Scientist: The target is the KEOPS complex Pcc1-like subunit, or possibly one domain of it: MTEIAVEYAAGNRLRSEAETARRLIDAYLGDRPDVDRVTLSPSGESVFCVSVEGDRIWCTDTREWIDSMEAVTAARRRLSELS

The starting binder is an antibody Fv: VH: QVQLVQSGAEVKKPGSSVKVSCKASGGTFRNYRYGWVRQAPGQGLEWVGSVGANTGVTNYARKFQGRVTITADKSSNIAYMELTSLRFEDTAVYYCARLSSRGRKPDPLALSYSMDVWGQGTTVTVSS VL: QSALTQPPSASGSPGQSVTISCTGTYNDFGDPDNVSWYQQHAGKVPKLMIFEVSKRSSGVPDRFSGSKSGNTASLTVSGLQAEDEADYYCSSFDILDGAFVFGGGTKLTVL

Predicted structure:
Amino acid sequence: MTEIAVEYAAGNRLRSEAETARRLIDAYLGDRPDVDRVTLSPSGESVFCVSVEGDRIWCTDTREWIDSMEAVTAARRRLSELS
Amino acid sequence: QVQLVQSGAEVKKPGSSVKVSCKASGGTFRNYRYGWVRQAPGQGLEWVGSVGANTGVTNYARKFQGRVTITADKSSNIAYMELTSLRFEDTAVYYCARLSSRGRKPDPLALSYSMDVWGQGTTVTVSS
Amino acid sequence: QSALTQPPSASGSPGQSVTISCTGTYNDFGDPDNVSWYQQHAGKVPKLMIFEVSKRSSGVPDRFSGSKSGNTASLTVSGLQAEDEADYYCSSFDILDGAFVFGGGTKLTVL
């Protein structure tokens, strides 16, 4: 039912970090019955965010270290709010 | 080299609030989460909550939800914990700690935090 | 429901080995590498000794070792010395809740 997306600035340096975040989210949340898929979503905007059903629920400044564990917690919290 | 220096001891009445500060020096403040752990006299360690210095994202233990606010000020490199509606049971030493992880690239299932740097503690006494 | 169980005390004579257990539920140890151990001398701040089950923090002597089997993590202190007398806490990080869980602590006495 629910789609989780890692949105990242389509550039070159962020795809690896985005895939790391996607894999972590998929590992912890991807097998939930309320989660349909966990995807990458390249963006023309200068962003690094996690979206649940198109709503950006977690965003970070990529000039600093990107904490993918924080993203998992945020996504789990949103899923709990929707159920 | 990294140090966390906390504000001084506080004596408070029941029903009041306390705000404890935790100043980081000698490192990059914005690359970490900062957590709070308390220890009542003669008791064990108890998790309170944390904030991400980069994002401002907070996580609070269920016991403290609704009474605690944890913030980070990137401009001053200070994390804060405010606890409201104080009770006698809130008498404890409150520690701040830096949450460290293995990094950004390893096996996603191996990622975790540990608390590698601790502040000296702030004694909060709730007394009438 | 998320307390970790430790024995309240442990003891040994100098030169012996002592093992302190830390038992969680499946949910507490669902991430197999998510266990840390902290040492706290009386009146002092806690110090990280072991992270990721078995990795020693910088400056921690190799006589401190950690392991995990099933839902039980263990801290072993070999070659026990007087300065090892302290309280020891295990912890795990629950990534889904974004929170640490601690054990109740073990007071290690050197006889």

Where does it sit?

Colleague: Across a helical surface of the target that includes Leu24, Tyr28, Met69, Glu70 and Arg76, and the neighboring strand and loop from Trp58 to Asp67. Binder residues carry HC or LC for heavy or light chain, numbered sequentially along each; unlabeled residues are the target's. All structures and effects here come from computation, not experiment.

Scientist: What about HC R33G, P108N and Y113F together? HC Arg33 forms a salt bridge with Glu70, HC Pro108 rests on Arg23 and Leu24, and HC Tyr113 hydrogen-bonds to Asp67 and touches Met69.

Colleague: Computed binding goes down sharply, and no reliable pose emerges. Losing the charge pair, the proline's rigidity or the tyrosine hydroxyl could each contribute.

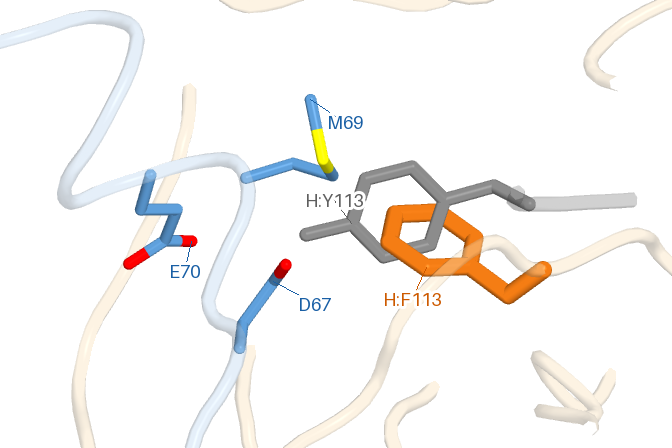
HC Y113F near target Asp67, Met69 and Glu70, with the old side chain gray, the new one orange and target residues blue. Each close-up shows one of several predicted models, with close polar atoms joined by dashes; the text counts only contacts that most of the models share.

Scientist: And HC L111F alone? The leucine lies against Met69.

Colleague: It is predicted to be neutral, so the starting design remains the current lead. Phenylalanine keeps the same partner, apparently trading one hydrophobic contact for an equivalent.

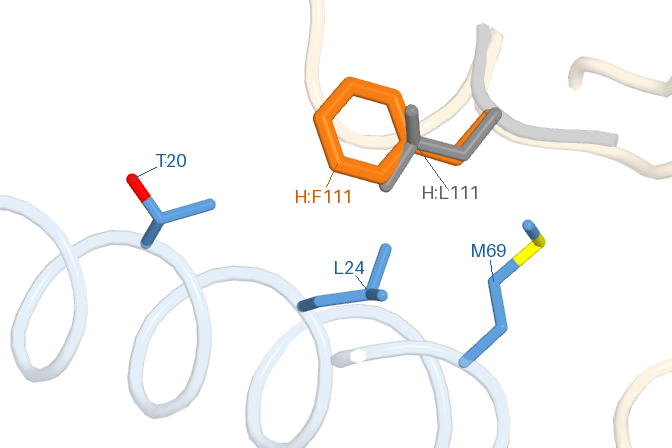
HC L111F with target Thr20, Leu24 and Met69.

Scientist: Take HC S101Y and L109N with LC L96Y. HC Ser101 touches Trp65, HC Leu109 covers Ala27 and Tyr28, and LC Leu96 meets Tyr28 and Arg76, hydrogen-bonding to the latter through its backbone.

Colleague: This mutant is predicted to diminish binding. HC Tyr101 adds Asp67 and Met69, and LC Tyr96 reaches Leu29 but loses the Arg76 hydrogen bond. HC Asn109 makes no lasting contact, perhaps because an amide suits that hydrophobic patch poorly.

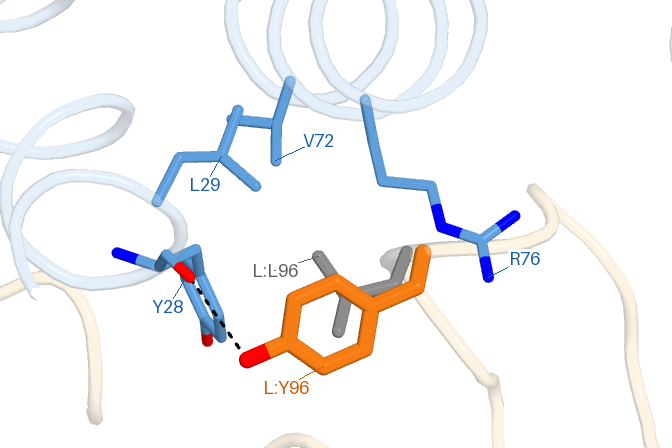
LC L96Y with target Tyr28, Leu29, Val72 and Arg76.

Scientist: How about HC P108G and Y113F with LC I95Y? Besides those HC contacts, this involves LC Ile95, which nestles among Leu24, Tyr28, Met69 and Val72, its backbone hydrogen-bonded to Thr73.

Colleague: The combination is predicted to be strongly deleterious, with no dependable pose. Tyrosine may crowd the isoleucine's niche, while glycine could loosen the HC loop and phenylalanine cannot hydrogen-bond to Asp67.

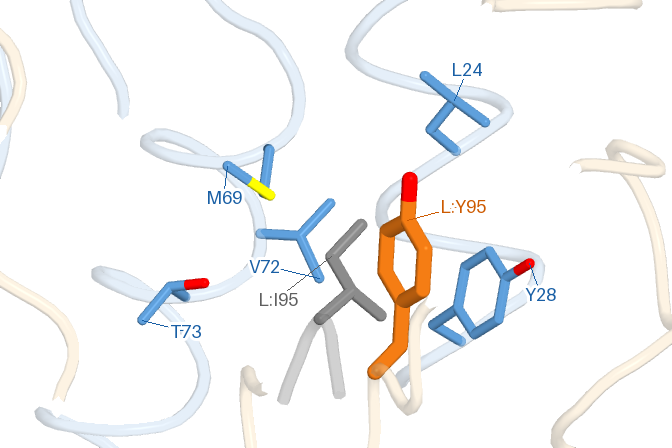
LC I95Y with target Leu24, Tyr28, Met69, Val72 and Thr73.

Scientist: What of HC G103W with LC I95L and D97Y? HC Gly103 grazes Trp65, LC Ile95 fills that niche, and LC Asp97 forms a salt bridge with Arg76.

Colleague: Computed binding goes down. HC Trp103 reaches Thr20, but LC Leu95 retains only Tyr28 and Met69, and LC Tyr97 merely leans on Arg76. A poorer fit and the missing charge are plausible causes.

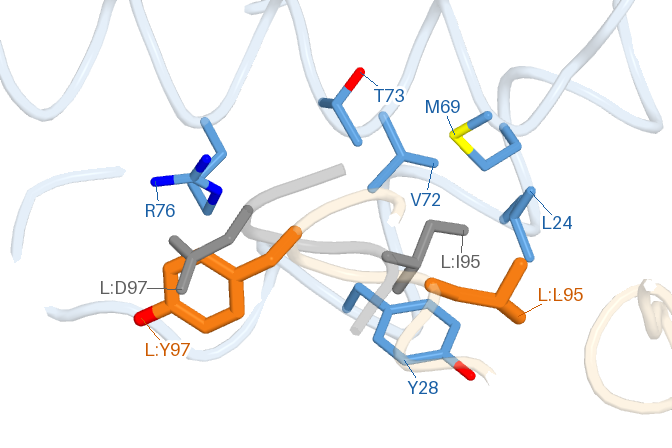
LC I95L and D97Y with target Leu24, Tyr28, Met69, Val72, Thr73 and Arg76.

Scientist: And HC G103Q by itself, at the glycine skimming Trp65?

Colleague: That substitution is predicted to be deleterious. Glutamine touches Leu24 and hydrogen-bonds to Ser68, yet HC Tyr113 no longer packs against Asp67. The tryptophan mutant shows the same loss, suggesting that a side chain here disturbs the loop's seating.

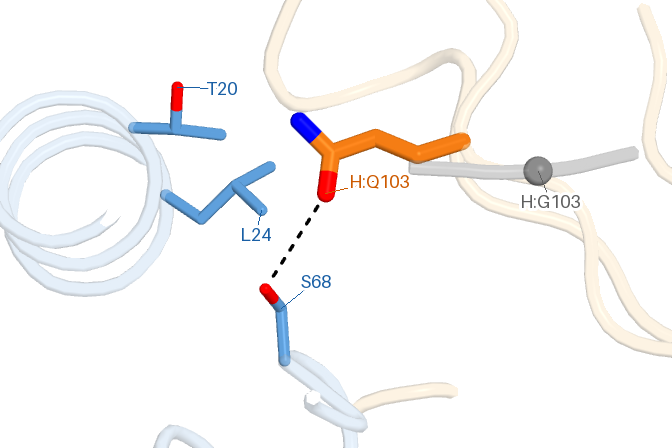
HC G103Q with target Thr20, Leu24 and Ser68, the old binder superimposed on the new pose.

Scientist: Consider HC N31I and N54H with LC L96K. HC Asn31 hydrogen-bonds to the Trp65 backbone, HC Asn54 to Thr60 and the Asp61 backbone, and LC Leu96 contacts Tyr28 and Arg76.

Colleague: They are predicted to diminish binding greatly, leaving the pose uncertain. Small amides probably suit the target's exposed backbone, and lysine would bring positive charge near Arg76.

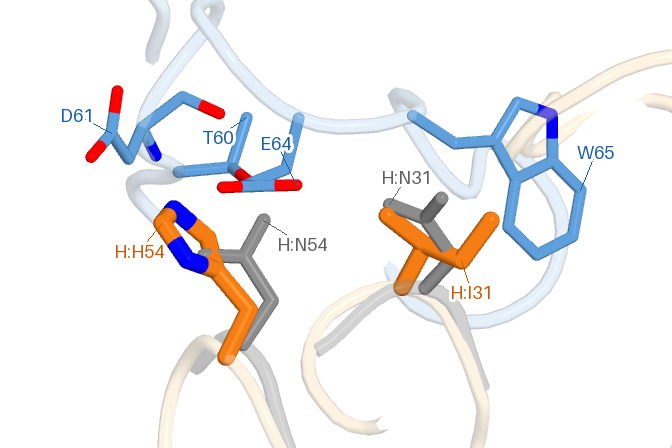
HC N54H and N31I with target Thr60, Asp61, Glu64 and Trp65, the mutant superimposed on the earlier pose.

Scientist: What if HC L111F, at Met69, is paired with HC R30S, where arginine lies against Glu64?

Colleague: Computed binding goes up, making this the current lead. HC Ser30 still touches Glu64, HC Phe111 now spans Thr20, Leu24 and Met69, and HC Asn31 gains packing on Trp65. Since L111F alone is predicted to be neutral, the serine seems to matter, perhaps by letting both loops settle.

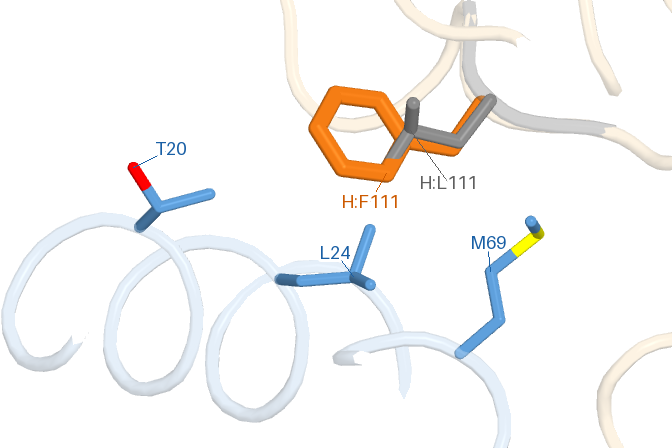
HC L111F with target Thr20, Leu24 and Met69.

Scientist: On that background, what do HC S101P, HC A110S and LC A99H do? HC Ser101 now only brushes Trp65, Asp67 and Met69, and neither alanine has a stable partner.

Colleague: Together they are predicted to boost binding, and all carry forward into the current lead. HC Pro101 packs against Trp65 and may stiffen its loop. The other two make no consistent target contact, and the credit cannot be divided.

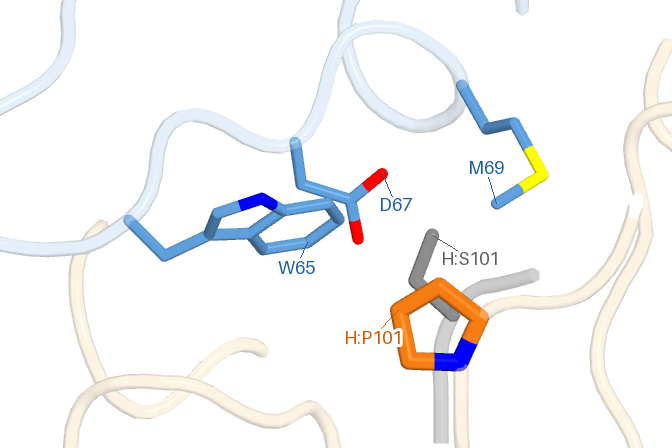
HC S101P with target Trp65, Asp67 and Met69.

Scientist: How do HC L109M and LC L96E fare? Both leucines touch Tyr28, the HC one also Ala27 and the LC one Arg76.

Colleague: The pair is predicted to be deleterious. HC Met109 scarcely reaches Tyr28, and LC Glu96 finds no steady partner, not even Arg76. The pose shifts, and HC Asn31 takes over the Thr60 and Asp61 hydrogen bonds from HC Asn54. The leucines may help hold the orientation.

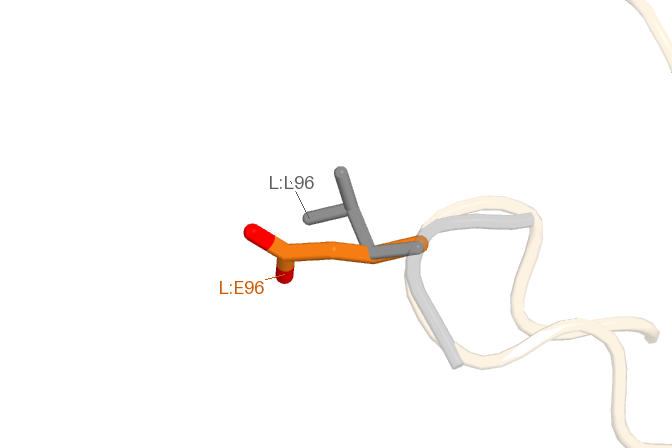
LC L96E, the old binder superimposed on the new pose, with no target residue close enough to draw.

Scientist: And LC D97H alone, replacing the aspartate paired with Arg76?

Colleague: Computed binding goes down steeply. Histidine touches Arg76 without a salt bridge, and hydrogen bonds from HC Asn54 and HC Pro106 disappear too. As tyrosine also hints, a ring seems a poor replacement for negative charge here.

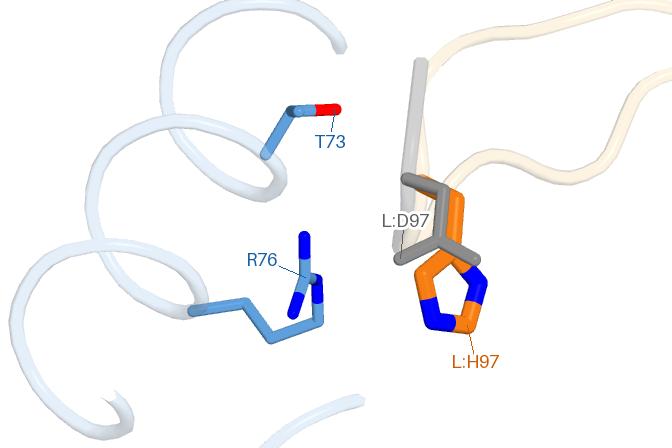
LC D97H with target Thr73 and Arg76.

Scientist: What about HC P101K and P106Q? HC Pro101 sits on Trp65, and the HC Pro106 backbone hydrogen-bonds to Arg23.

Colleague: This is predicted to diminish binding severely. Both contacts survive and HC Lys101 adds Met69, so contacts don't explain it. The prolines may preorganize the loop.

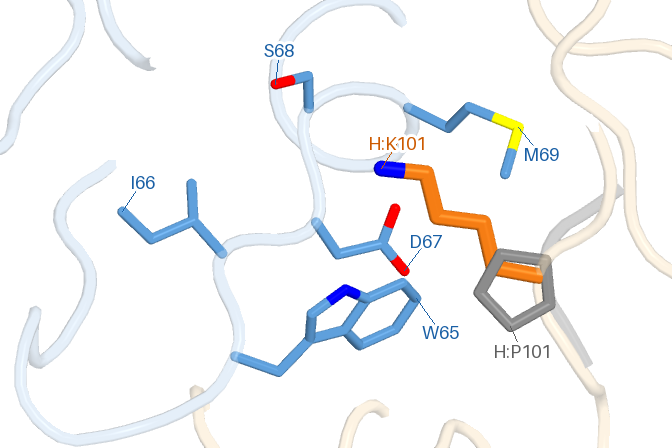
HC P101K with target Trp65, Ile66, Asp67, Ser68 and Met69.

Scientist: Take HC L109A with LC D31Q and G98Y. HC Leu109 covers Ala27 and Tyr28, LC Asp31 has no firm contact in the current lead, and LC Gly98 grazes Thr73.

Colleague: The mutant is predicted to be highly deleterious. HC Ala109 hardly reaches Tyr28, and LC Gln31 stays unengaged. LC Tyr98 meets Met69 and Thr73, but HC Tyr113 loses Met69 and HC Phe111 loses Leu24, so the added bulk may displace existing packing.

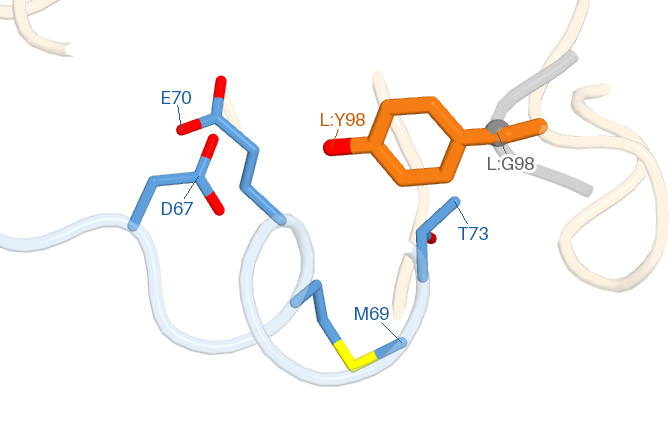
LC G98Y with target Asp67, Met69, Glu70 and Thr73.

Scientist: And HC N31R with V57K? HC Asn31 packs and hydrogen-bonds at Trp65, while HC Val57 touches Glu70.

Colleague: Computed binding goes down by a wide margin. HC Arg31 keeps the packing but not the hydrogen bond. HC Lys57 reaches Trp58 and the target's Ile57 backbone instead of pairing with Glu70. Long side chains seem to overshoot these close contacts.

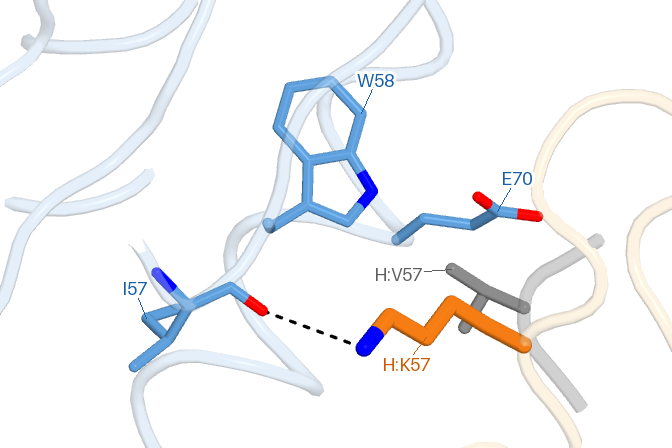
HC V57K with target Ile57, Trp58 and Glu70.

Scientist: What does LC F93Y do? That phenylalanine has no sustained target contact.

Colleague: It is predicted to be beneficial and joins the current lead. Tyrosine has no sustained contact either, so the interface offers no direct explanation. Its hydroxyl might support neighboring binder loops.

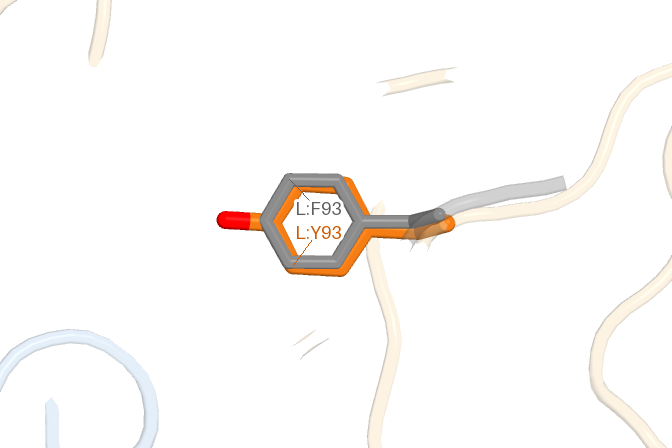
LC F93Y, with no target residue close enough to draw.

Scientist: Consider HC T55I and P108T with LC L96F. HC Thr55 touches Thr60 and hydrogen-bonds to Glu70, HC Pro108 rests on Arg23 and Leu24, and LC Leu96 bridges Tyr28 and Arg76.

Colleague: They are predicted to diminish binding substantially. The pose changes: HC Ile55 moves to Ala74 and Arg77, HC Thr108 disengages, and LC Phe96 keeps only Tyr28. HC Asn54 also loses Thr60 and Asp61. Removing the hydroxyl at HC position 55 may help unseat that loop.

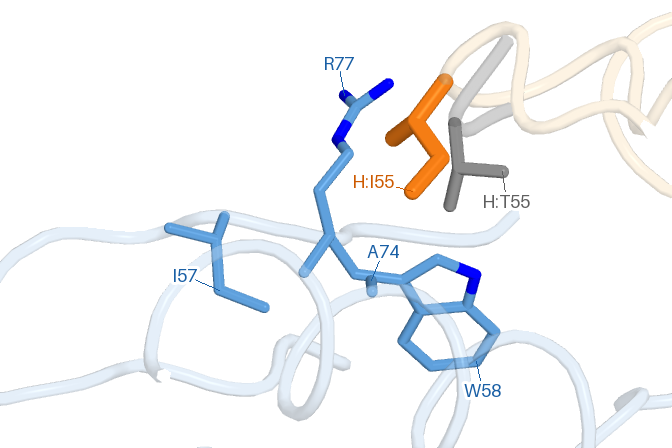
HC T55I with target Ile57, Trp58, Ala74 and Arg77, the old binder superimposed on the new pose.

Scientist: How about HC N54H with LC L96F and G98L? HC Asn54 hydrogen-bonds to Thr60 and the Asp61 and Trp65 backbones, LC Leu96 meets Tyr28 and Arg76, and LC Gly98 skims Thr73.

Colleague: Computed binding goes down drastically, without a credible pose. Histidine probably cannot reproduce the amide's hydrogen bonds, though crowding from either LC substitution could also be responsible.

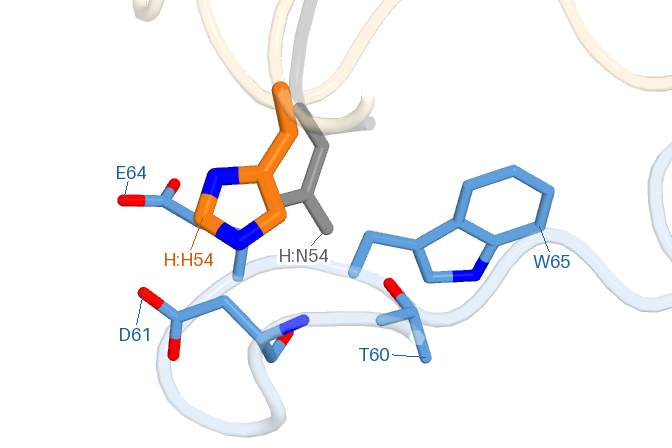
HC N54H with target Thr60, Asp61, Glu64 and Trp65, the mutant superimposed on the earlier pose.

Scientist: And HC N31L with LC I95R? The asparagine engages Trp65, and the isoleucine sits among Leu24, Tyr28, Met69 and Val72.

Colleague: That pair is predicted to be very deleterious, and no pose can be trusted. Leucine has no side-chain hydrogen bond to offer, and arginine would likely force a charge into hydrophobic surroundings.

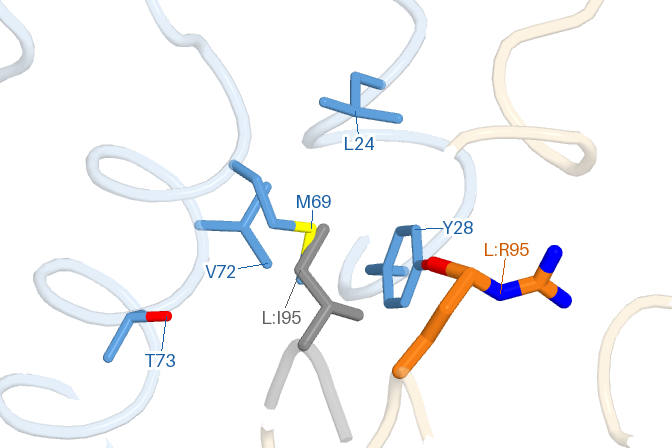
LC I95R with target Leu24, Tyr28, Met69, Val72 and Thr73.

Scientist: Which design comes out best overall?

Colleague: The current lead, carrying HC R30S, S101P, A110S and L111F with LC F93Y and A99H. Its modelled interface is confident, and computed binding is far above the start: VH: QVQLVQSGAEVKKPGSSVKVSCKASGGTFSNYRYGWVRQAPGQGLEWVGSVGANTGVTNYARKFQGRVTITADKSSNIAYMELTSLRFEDTAVYYCARLSPRGRKPDPLSFSYSMDVWGQGTTVTVSS VL: QSALTQPPSASGSPGQSVTISCTGTYNDFGDPDNVSWYQQHAGKVPKLMIFEVSKRSSGVPDRFSGSKSGNTASLTVSGLQAEDEADYYCSSYDILDGHFVFGGGTKLTVL

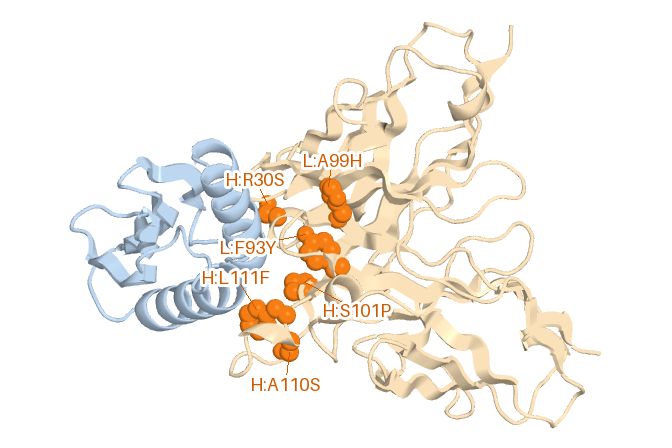
The whole final complex, target pale blue and binder pale orange, with side chains that differ from the start as orange spheres.

Scientist: So what does this target want from a binder?

Colleague: The predictions favor well-fitted hydrophobic side chains on its helices: LC Ile95, LC Leu96, HC Pro108, HC Leu109 and HC Phe111, covering Leu24, Tyr28 and Met69. Around these they favor complementary charges, LC Asp97 for Arg76 and HC Arg33 for Glu70. The polar edge suits hydrogen bonders: HC Asn31 and Asn54 along Thr60 to Trp65, HC Thr55 at Glu70 and HC Tyr113 at Asp67. The preferred background also has serine at HC 30, prolines at HC 101 and 106, and tyrosine at LC 93.

They disfavor removing the LC Asp97 charge, enlarging HC Gly103 or LC Gly98, and putting polar or charged groups on the hydrophobic patch. The evidence is firmest for LC Asp97, LC Tyr93 and HC Gly103, where single substitutions isolate an effect; the rest leans on combined mutants and modelled contacts.